Target, an MxaD family protein from Actinomycetes: MTQQSYDVTAESAAPPSVVWALLLDPRSWPAWSPIDALETARSAGLSPDGRDDVGAVRAFRTGKVVTKERITALEPERRFAYEGAENPQLSDYRATVELTGLPGGGTRIRWHGSYSARWGLRWFLGRYLRRFMRSMATGLAGHAAGRG

Starting minibinder: VSPEEARAMRARYAAILAQMAYGGELFREVERSDLSAEEKRRRKREIERRQEVLFMQLLVLSNEMLDRGVSFD

A model of the two together, with the target as the first chain:
């Protein structure tokens, strides 16, 4: 197992409060990311009002693949941290989304994470996850701007 | 699941991992080759497409193994 990381950035015209609301609402994630659906039956601790809190486990499906993530820390409108649950390909997966207000009223989104991967897979996973996570960040930025 | 079924699932998992590792070796061979830059890009794209298919198969199998309580080792 070898430690790897990703660190991607996107900017949105939307204020941090709009971006934050989208992060807290797992039902919104399919609308702005490559994720196809939220699997509510496989999730745990979700907020009925779409404002999830620390401890919530979100099961997301893309194609036939389901991944689970647990919220570990929240600093309102600034920092959204989570860790992987039930993901044998990515050991010790941890990620953080940081929001920084821009002078013009927009938001800089920094999405970074770390994980351990099998040596034979690390070449592929590094390239794959960077692409996937860039799509996540740019999708969030664009979708938030459309709401704002 | 039976011990025999569990062993079969783990064997399939290992086989996919081995195929992906071999794909990585092929990718490095293309990088070291004396092929043109254009041919290298073409062959690398083909290998990466195969790697993505294999990775999706690995993830689907992983979900099934978790759902059925089958360990990965």
């Amino acid at each position: 197992m070898t430690q790897q990381s990703y660190d991607v950035t996107a900017e949105s015209a939307a204020p941090p409060s709009v971006v934050w609301a989208l992060l807290l609402d797992p039902r919104s994630w399919p609308a702005w990311s490559p994720i196809d659906a939220l699997e509510t039956a496989r999730s745990a601790g979700l907020s009925p009002d779409g404002r999830d809190d620390v401890g919530a486990v979100r099961a997301f499906r893309t194609g036939k693949v389901v991944t689970k993530e647990r919220i570990t820390a929240l600093e309102p409108e600034r920092r959204f941290a989570y860790e992987g649950a039930e993901n044998p390909q990515l050991s010790d997966y941890r990620a953080t989304v940081e929001l920084t207000g821009l002078p013009g009223g927009g938001t800089r989104i920094r999405w970074h994470g770390s994980y351990s991967a099998r040596w034979g897979l690390r070449w592929f996973l590094g390239r794959y996850l960077r692409r996937f996570m860039r799509s996540m960040a740019t999708g969030l930025a664009g979708h938030a701007a459309g709401r704002g | 699941v039976s011990p025999e079924e569990a062993r079969a699932m783990r064997a399939r998992y290992a086989a996919i991992l081995a195929q992906m590792a071999y794909g990585g070796e092929l990718f490095r061979e293309v990088e070291r080759s004396d092929l043109s830059a254009e041919e290298k890009r073409r062959r690398k794209r083909e290998i990466e497409r195969r790697q993505e298919v294999l990775f999706m198969q690995l993830l689907v199998l992983s979900n099934e193994m978790l759902d059925r309580g089958v360990s990965f080792d």

All structures and binding effects described here come from prediction rather than measurement.

## Round 1: M20Y

Problem: The binder's M20, in helix 1, rests against the target's L121 and F124. What does M20Y do?

Solution: The modelled interface deteriorates, and the starting design remains the running best. The variant has no reliable placement, so its contacts are unknown. Tyrosine's hydroxyl may be unwelcome in this nonpolar patch.

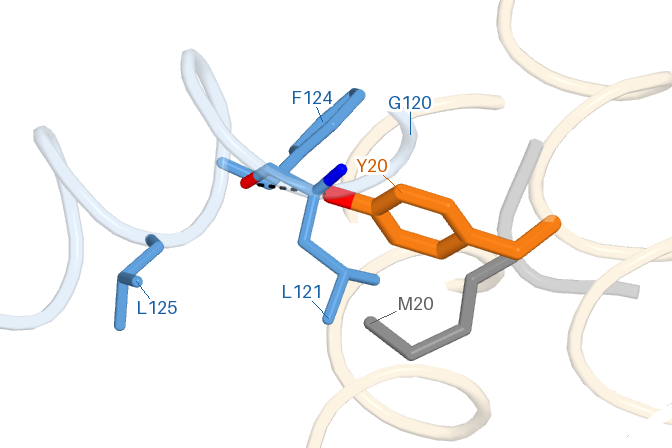
M20Y near target residues G120, L121, F124 and L125, with the old side chain gray, the new one orange and the target blue. The close-ups each come from a single predicted structure, whose polar contacts are dashed; only those that persist from model to model count as bonds in the text.

## Round 2: D73N

Problem: The binder's last residue, D73, makes no lasting target contact. Does removing its side-chain charge with D73N matter?

Solution: Predicted affinity is essentially unchanged, and the change is not kept. N73 also stays free of the target, which probably explains the indifference.

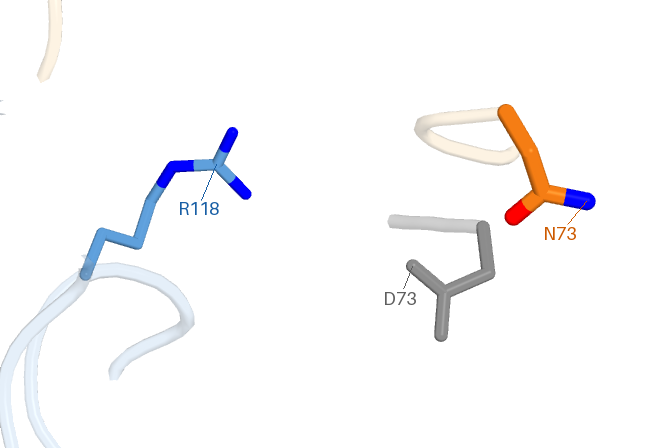
D73N with the target's R118.

## Round 3: E48N/S62K

Problem: In binder helix 2, E48 forms a salt bridge with the target's R127, and S62 hydrogen-bonds to the target's Q89. How does E48N/S62K fare?

Solution: It underperforms in silico and is dropped. Its position on the target is uncertain. Asparagine cannot form the salt bridge, and lysine may be too long for serine's place, but the two effects cannot be separated.

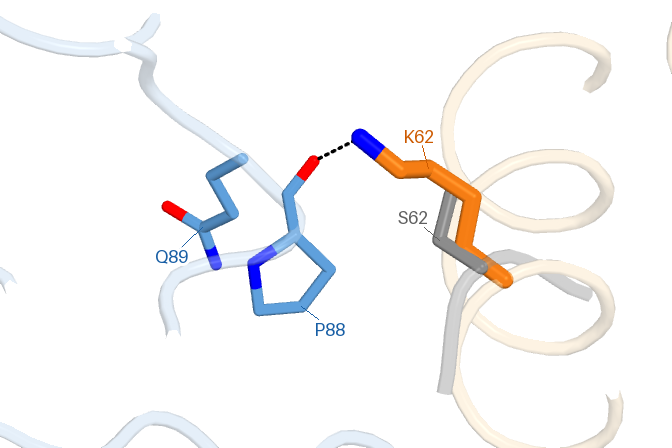
S62K beside the target's P88 and Q89.

## Round 4: F27I/F55R

Problem: The binder's F27 touches the target's W123, while its F55 nestles among the target's Q89, F124, L125 and Y128. What follows from F27I/F55R?

Solution: The result is a large predicted loss, and the pair is discarded. No trustworthy binding arrangement emerges. Putting a charge into F55's largely hydrophobic site is a plausible cause, though losing the ring at 27 may contribute.

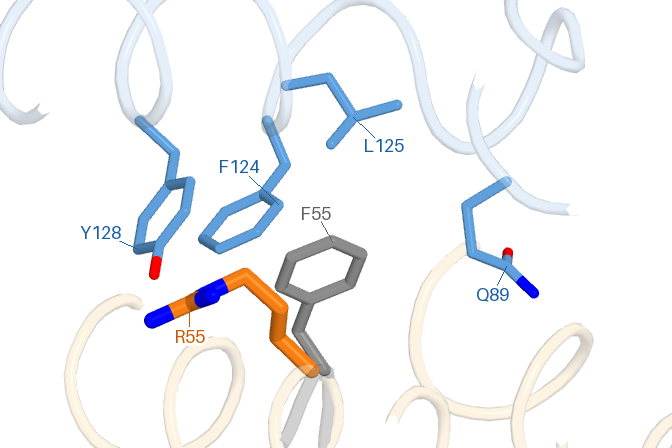
F55R, laid onto the earlier design's pose, with the target's Q89, F124, L125 and Y128.

## Round 5: F27W/E48M

Problem: The binder's F27 lies against the target's W123, and its E48 pairs with the target's R127. What happens with F27W/E48M?

Solution: The modelled interface improves, making this the running best. W27 reaches the target's R127 as well as W123, and M48 packs against the target's W123 and F124. Binder L17 loses touch with the target's R118. Covering exposed aromatic rings may be worth more than the salt bridge, although this round alone cannot divide the credit.

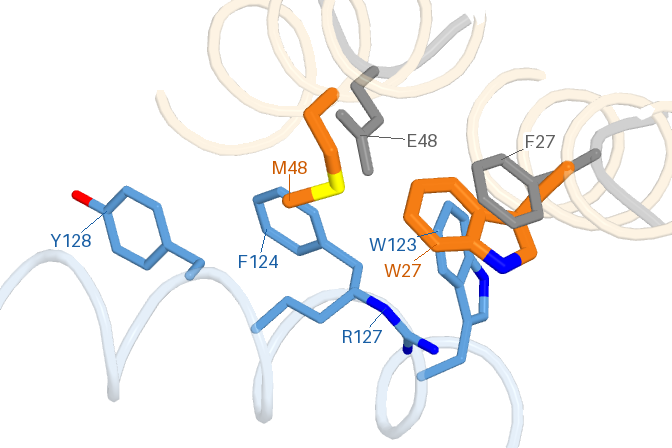
F27W/E48M with the target's W123, F124, R127 and Y128.

## Round 6: Q19L

Problem: Q19, in binder helix 1, has no consistent partner on the target. What does the more hydrophobic Q19L bring?

Solution: It performs about equally in silico and is not adopted. L19 finds no partner either, and hydrophobicity probably offers little without a surface to cover.

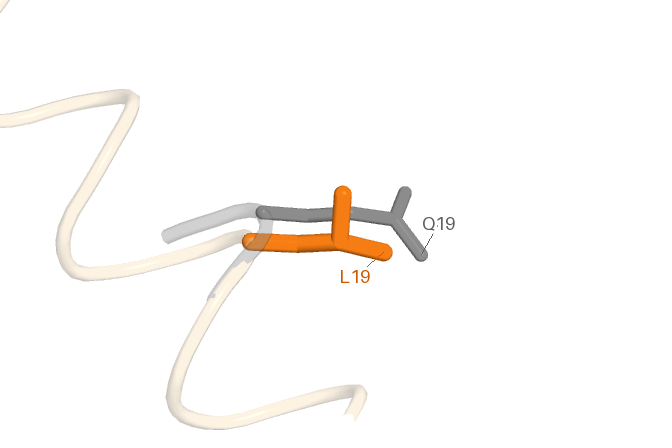
Q19L, with no target residue near enough to draw.

## Round 7: G23K

Problem: The binder's G23, in helix 1, only grazes the target's W123. How does a long, charged side chain, G23K, affect things?

Solution: Predicted affinity holds steady, so G23 stays. K23 likewise only brushes that tryptophan and may extend into solvent. Farther away, binder L66 and D67 pick up contacts with the target's E86 and R42, without evident benefit.

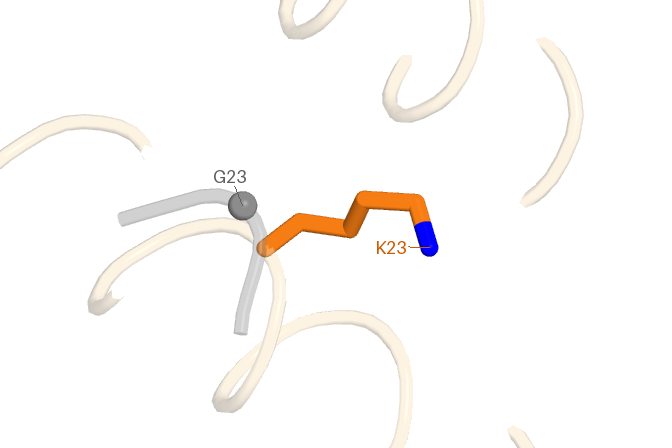
G23K, with no target residue in drawing range.

## Round 8: M20F

Problem: The binder's M20 still sits against the target's L121 and F124. What about M20F?

Solution: There is no clear predicted gain or loss, and methionine is retained. F20 keeps the same partners, though binder L17 slips off the target's L121. The site apparently accepts a ring, which points to the hydroxyl as tyrosine's difficulty in round 1, although that round used a different parent design.

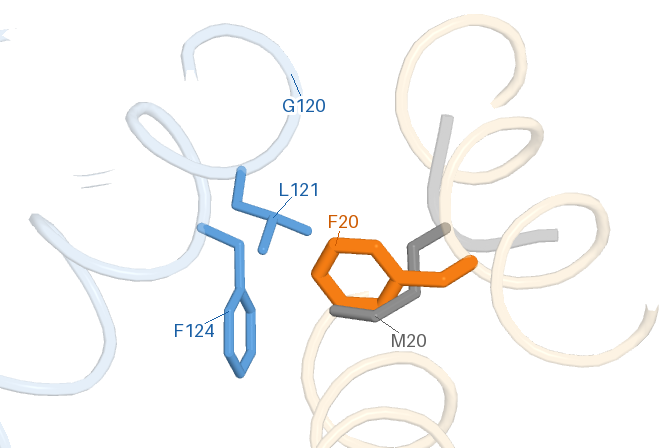
M20F beside the target's G120, L121 and F124.

## Round 9: W27F

Problem: The binder's W27 contacts the target's W123 and R127. What happens when W27F restores the original residue while M48 remains?

Solution: The variant is expected to bind about as well, and the running best keeps W27. F27 touches the same target residues, while binder E31 gains a salt bridge to the target's R127 and binder L17 regains the target's R118. Since this variant differs from the start only by E48M, that change probably supplies most of round 5's predicted gain.

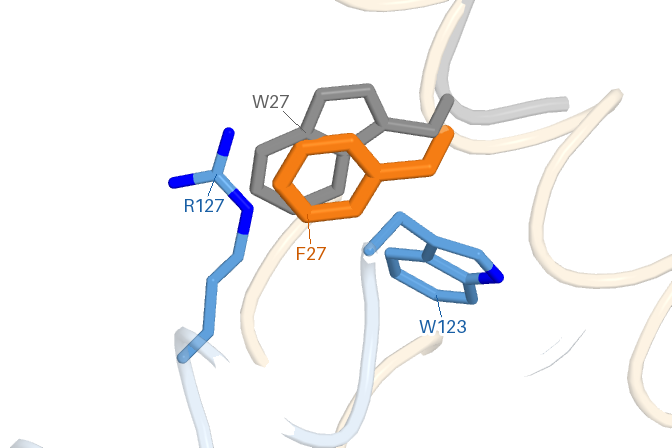
W27F with the target's W123 and R127.

## Round 10: L17I/E52Y

Problem: The binder's L17 touches the target's L121. Its E52 lies along the target's F124 and Y128 and forms a salt bridge with R131. How does L17I/E52Y compare?

Solution: Predicted affinity is lower, and neither change is kept. The binder docks differently, with I17 on the target's F124 and Y52 on the target's P34, T62 and F132. Losing the charge pair or adding a branched side chain to helix 1 could each unsettle the original fit.

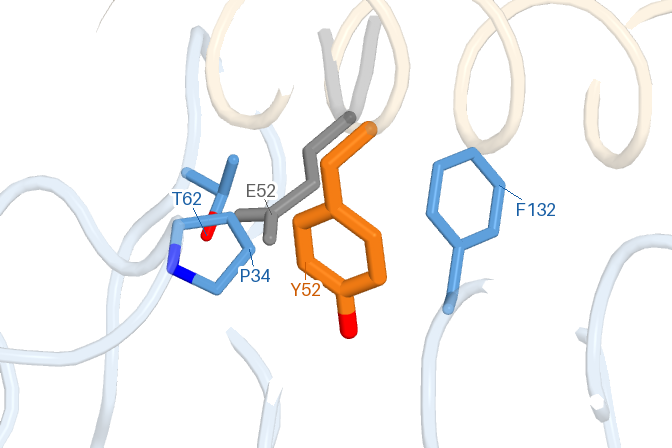
E52Y with the target's P34, T62 and F132, the old binder laid onto the new pose.

## Round 11: V60T

Problem: V60, in binder helix 2, leans on the target's K64. What comes of V60T, similar in shape but polar?

Solution: The modelled interface is about as good as before, and V60 stays. T60 only skims the target's K64 and V65, suggesting that this peripheral contact contributes little.

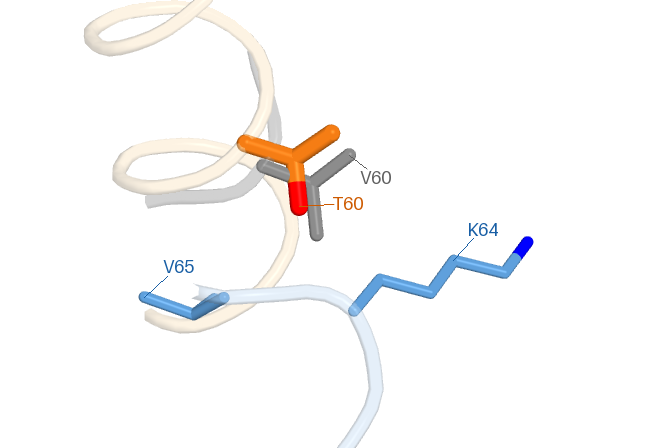
V60T near the target's K64 and V65.

## Round 12: F55H/N63H

Problem: The binder's F55 sits among the target's Q89, F124, L125 and Y128, and its N63 hydrogen-bonds to the backbone of the target's V66. What does F55H/N63H do?

Solution: This is expected to be a much weaker binder and is set aside. H55 keeps the hydrophobic neighbours but loses Q89. H63 touches the target's V65 and P88 without the backbone hydrogen bond. A smaller, more polar ring at 55 and the missing bond could both be costly.

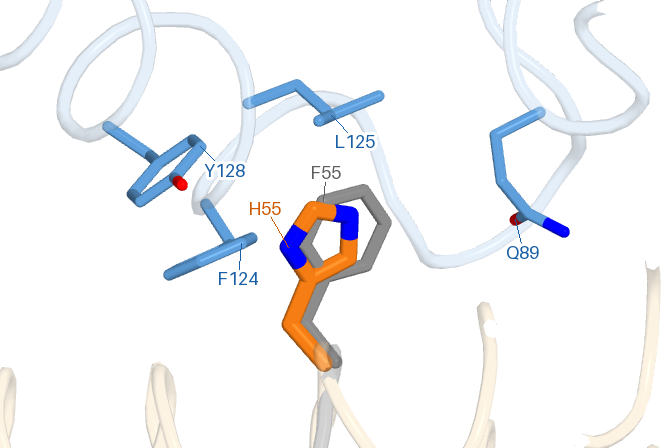
F55H among the target's Q89, F124, L125 and Y128.

## Round 13: M56Y

Problem: In the running best, binder M56 makes only glancing contact with the target's V65 and Y128. What is the effect of M56Y?

Solution: The variant outperforms in silico and becomes the running best. Y56 packs against the target's V65 and hydrogen-bonds to the backbone of K64. Binder L17 and D67 also engage the target's R118 and R42. Tyrosine likely suits this spot because it offers both a ring for packing and a hydroxyl for an available backbone group.

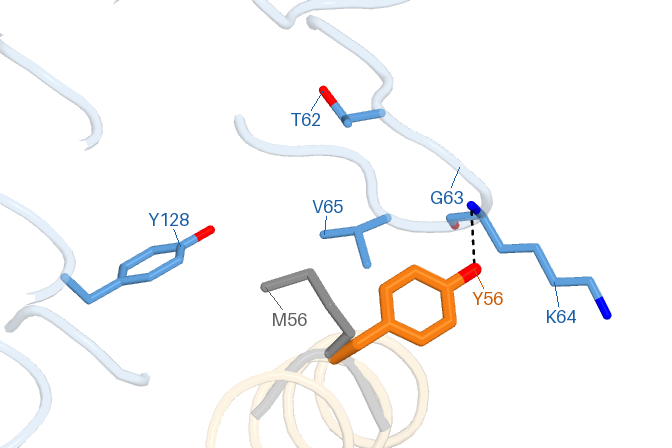
M56Y with the target's T62, G63, K64, V65 and Y128.

## Round 14: E52V/F72V

Problem: The binder's E52 contacts the target's F124, Y128 and R131, while F72, in the binder's tail, rests on the target's P88. Where does E52V/F72V lead?

Solution: The modelled interface deteriorates sharply, so the pair is rejected. V52 still touches the target's F124 and Y128 but cannot pair with R131, and V72 hardly reaches the target's P88 and R118. Binder N63 also loses its hydrogen bond to the target's V66. As in round 10, the charge at 52 may matter, but a second change again clouds the cause.

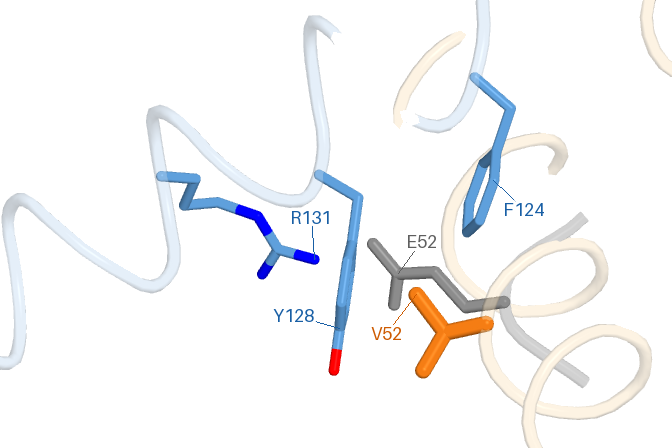
E52V with the target's F124, Y128 and R131.

## Round 15: F55M

Problem: The binder's F55 meets the target's Q89, F124, L125 and Y128. How does the flexible, nonpolar replacement F55M perform?

Solution: Predicted affinity is lower, and F55 stays. Of those target residues, M55 holds only F124 and L125. Binder L17 and M48 also lose the target's L121 and W123, respectively. Hydrophobicity alone seems insufficient here: phenylalanine's broad ring probably spans the site better.

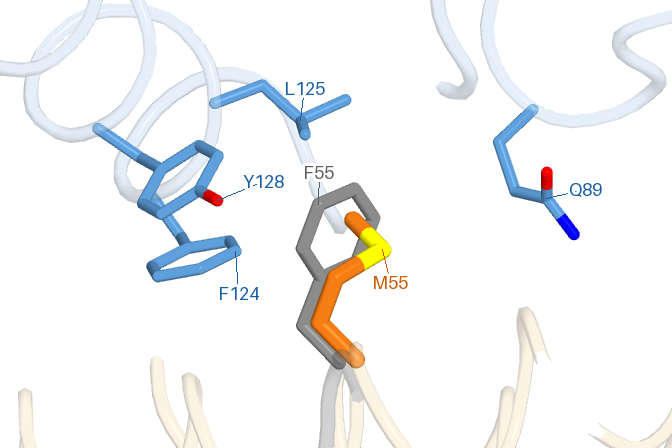
F55M amid the target's Q89, F124, L125 and Y128.

## Round 16: Q51G

Problem: Q51, in binder helix 2, lies against the target's W123 and F124. What happens when Q51G removes its side chain?

Solution: A large predicted gain makes this the running best. G51 itself scarcely touches the target's F124, but other binder residues gain contacts: M20 forms a backbone hydrogen bond with the target's W123, I47 packs on that tryptophan, and M48 reaches the target's Y128. Glutamine may have been a spacer, and removing it may let the surfaces close enough to outweigh glycine's usual cost in a helix.

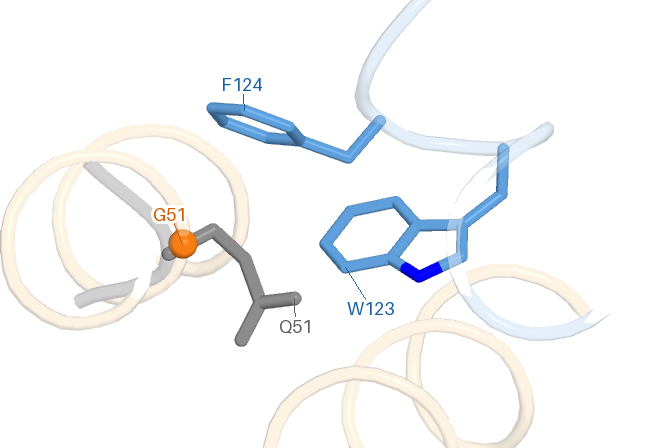
Q51G beside the target's W123 and F124.

## Round 17: M20P

Problem: The binder's M20 now packs on the target's L121 and F124 and has a backbone hydrogen bond with its W123. What results from M20P?

Solution: The variant underperforms badly in silico and is not kept. The binder shifts to another pose, leaving P20 without a steady target contact. Proline lacks both methionine's reach and a backbone NH, so it probably forfeits the packing and distorts helix 1.

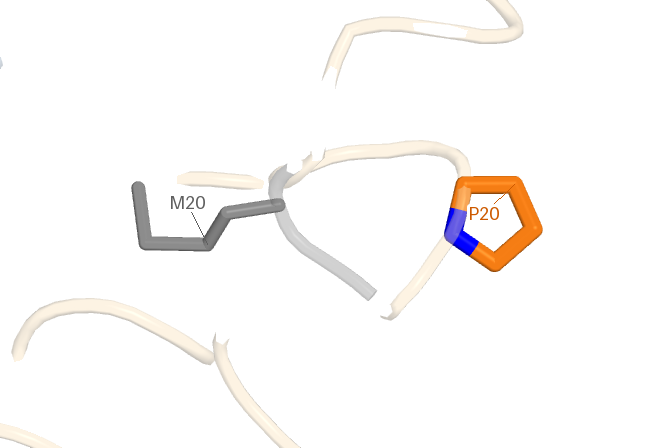
M20P, with the old binder laid onto the new pose and no target residue close enough to draw.

## What the predictions favor

The best design overall is that of round 16, F27W/E48M/Q51G/M56Y. It has a confidently modelled interface and is expected to be a much stronger binder than the start.

Final sequence: VSPEEARAMRARYAAILAQMAYGGELWREVERSDLSAEEKRRRKREIMRRGEVLFYQLLVLSNEMLDRGVSFD

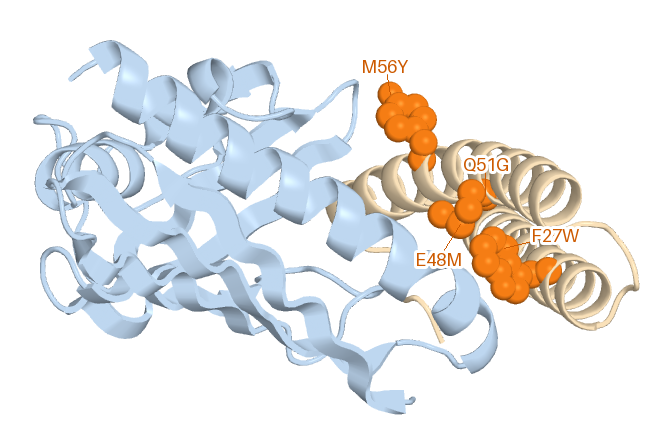
The final complex, with the target pale blue, the binder pale orange and side chains that differ from the start as orange spheres.

The predictions favor close, nonpolar packing around the target's L121, W123, F124, L125 and Y128. On the binder, that means phenylalanine at 55, methionine at 48, methionine or phenylalanine at 20, and tryptophan or phenylalanine at 27. Glycine at 51 appears to make room for this packing, and tyrosine at 56 adds a hydrogen bond to the target's K64 backbone.

Around this core, the model retains binder Y13 and S62 hydrogen-bonded to the target's Q89, N63 bonded to the V66 backbone, E52 and D67 paired with R131 and R42, and F72 on P88. None of these binder residues was changed alone, so their individual worth is uncertain. Binder positions 19, 23, 60 and 73 tolerate the substitutions tried.

The predictions argue against proline or tyrosine at 20, glutamine at 51 and methionine at 55. Paired changes also suggest caution about polar or charged residues at 55 and about removing the acid at 52.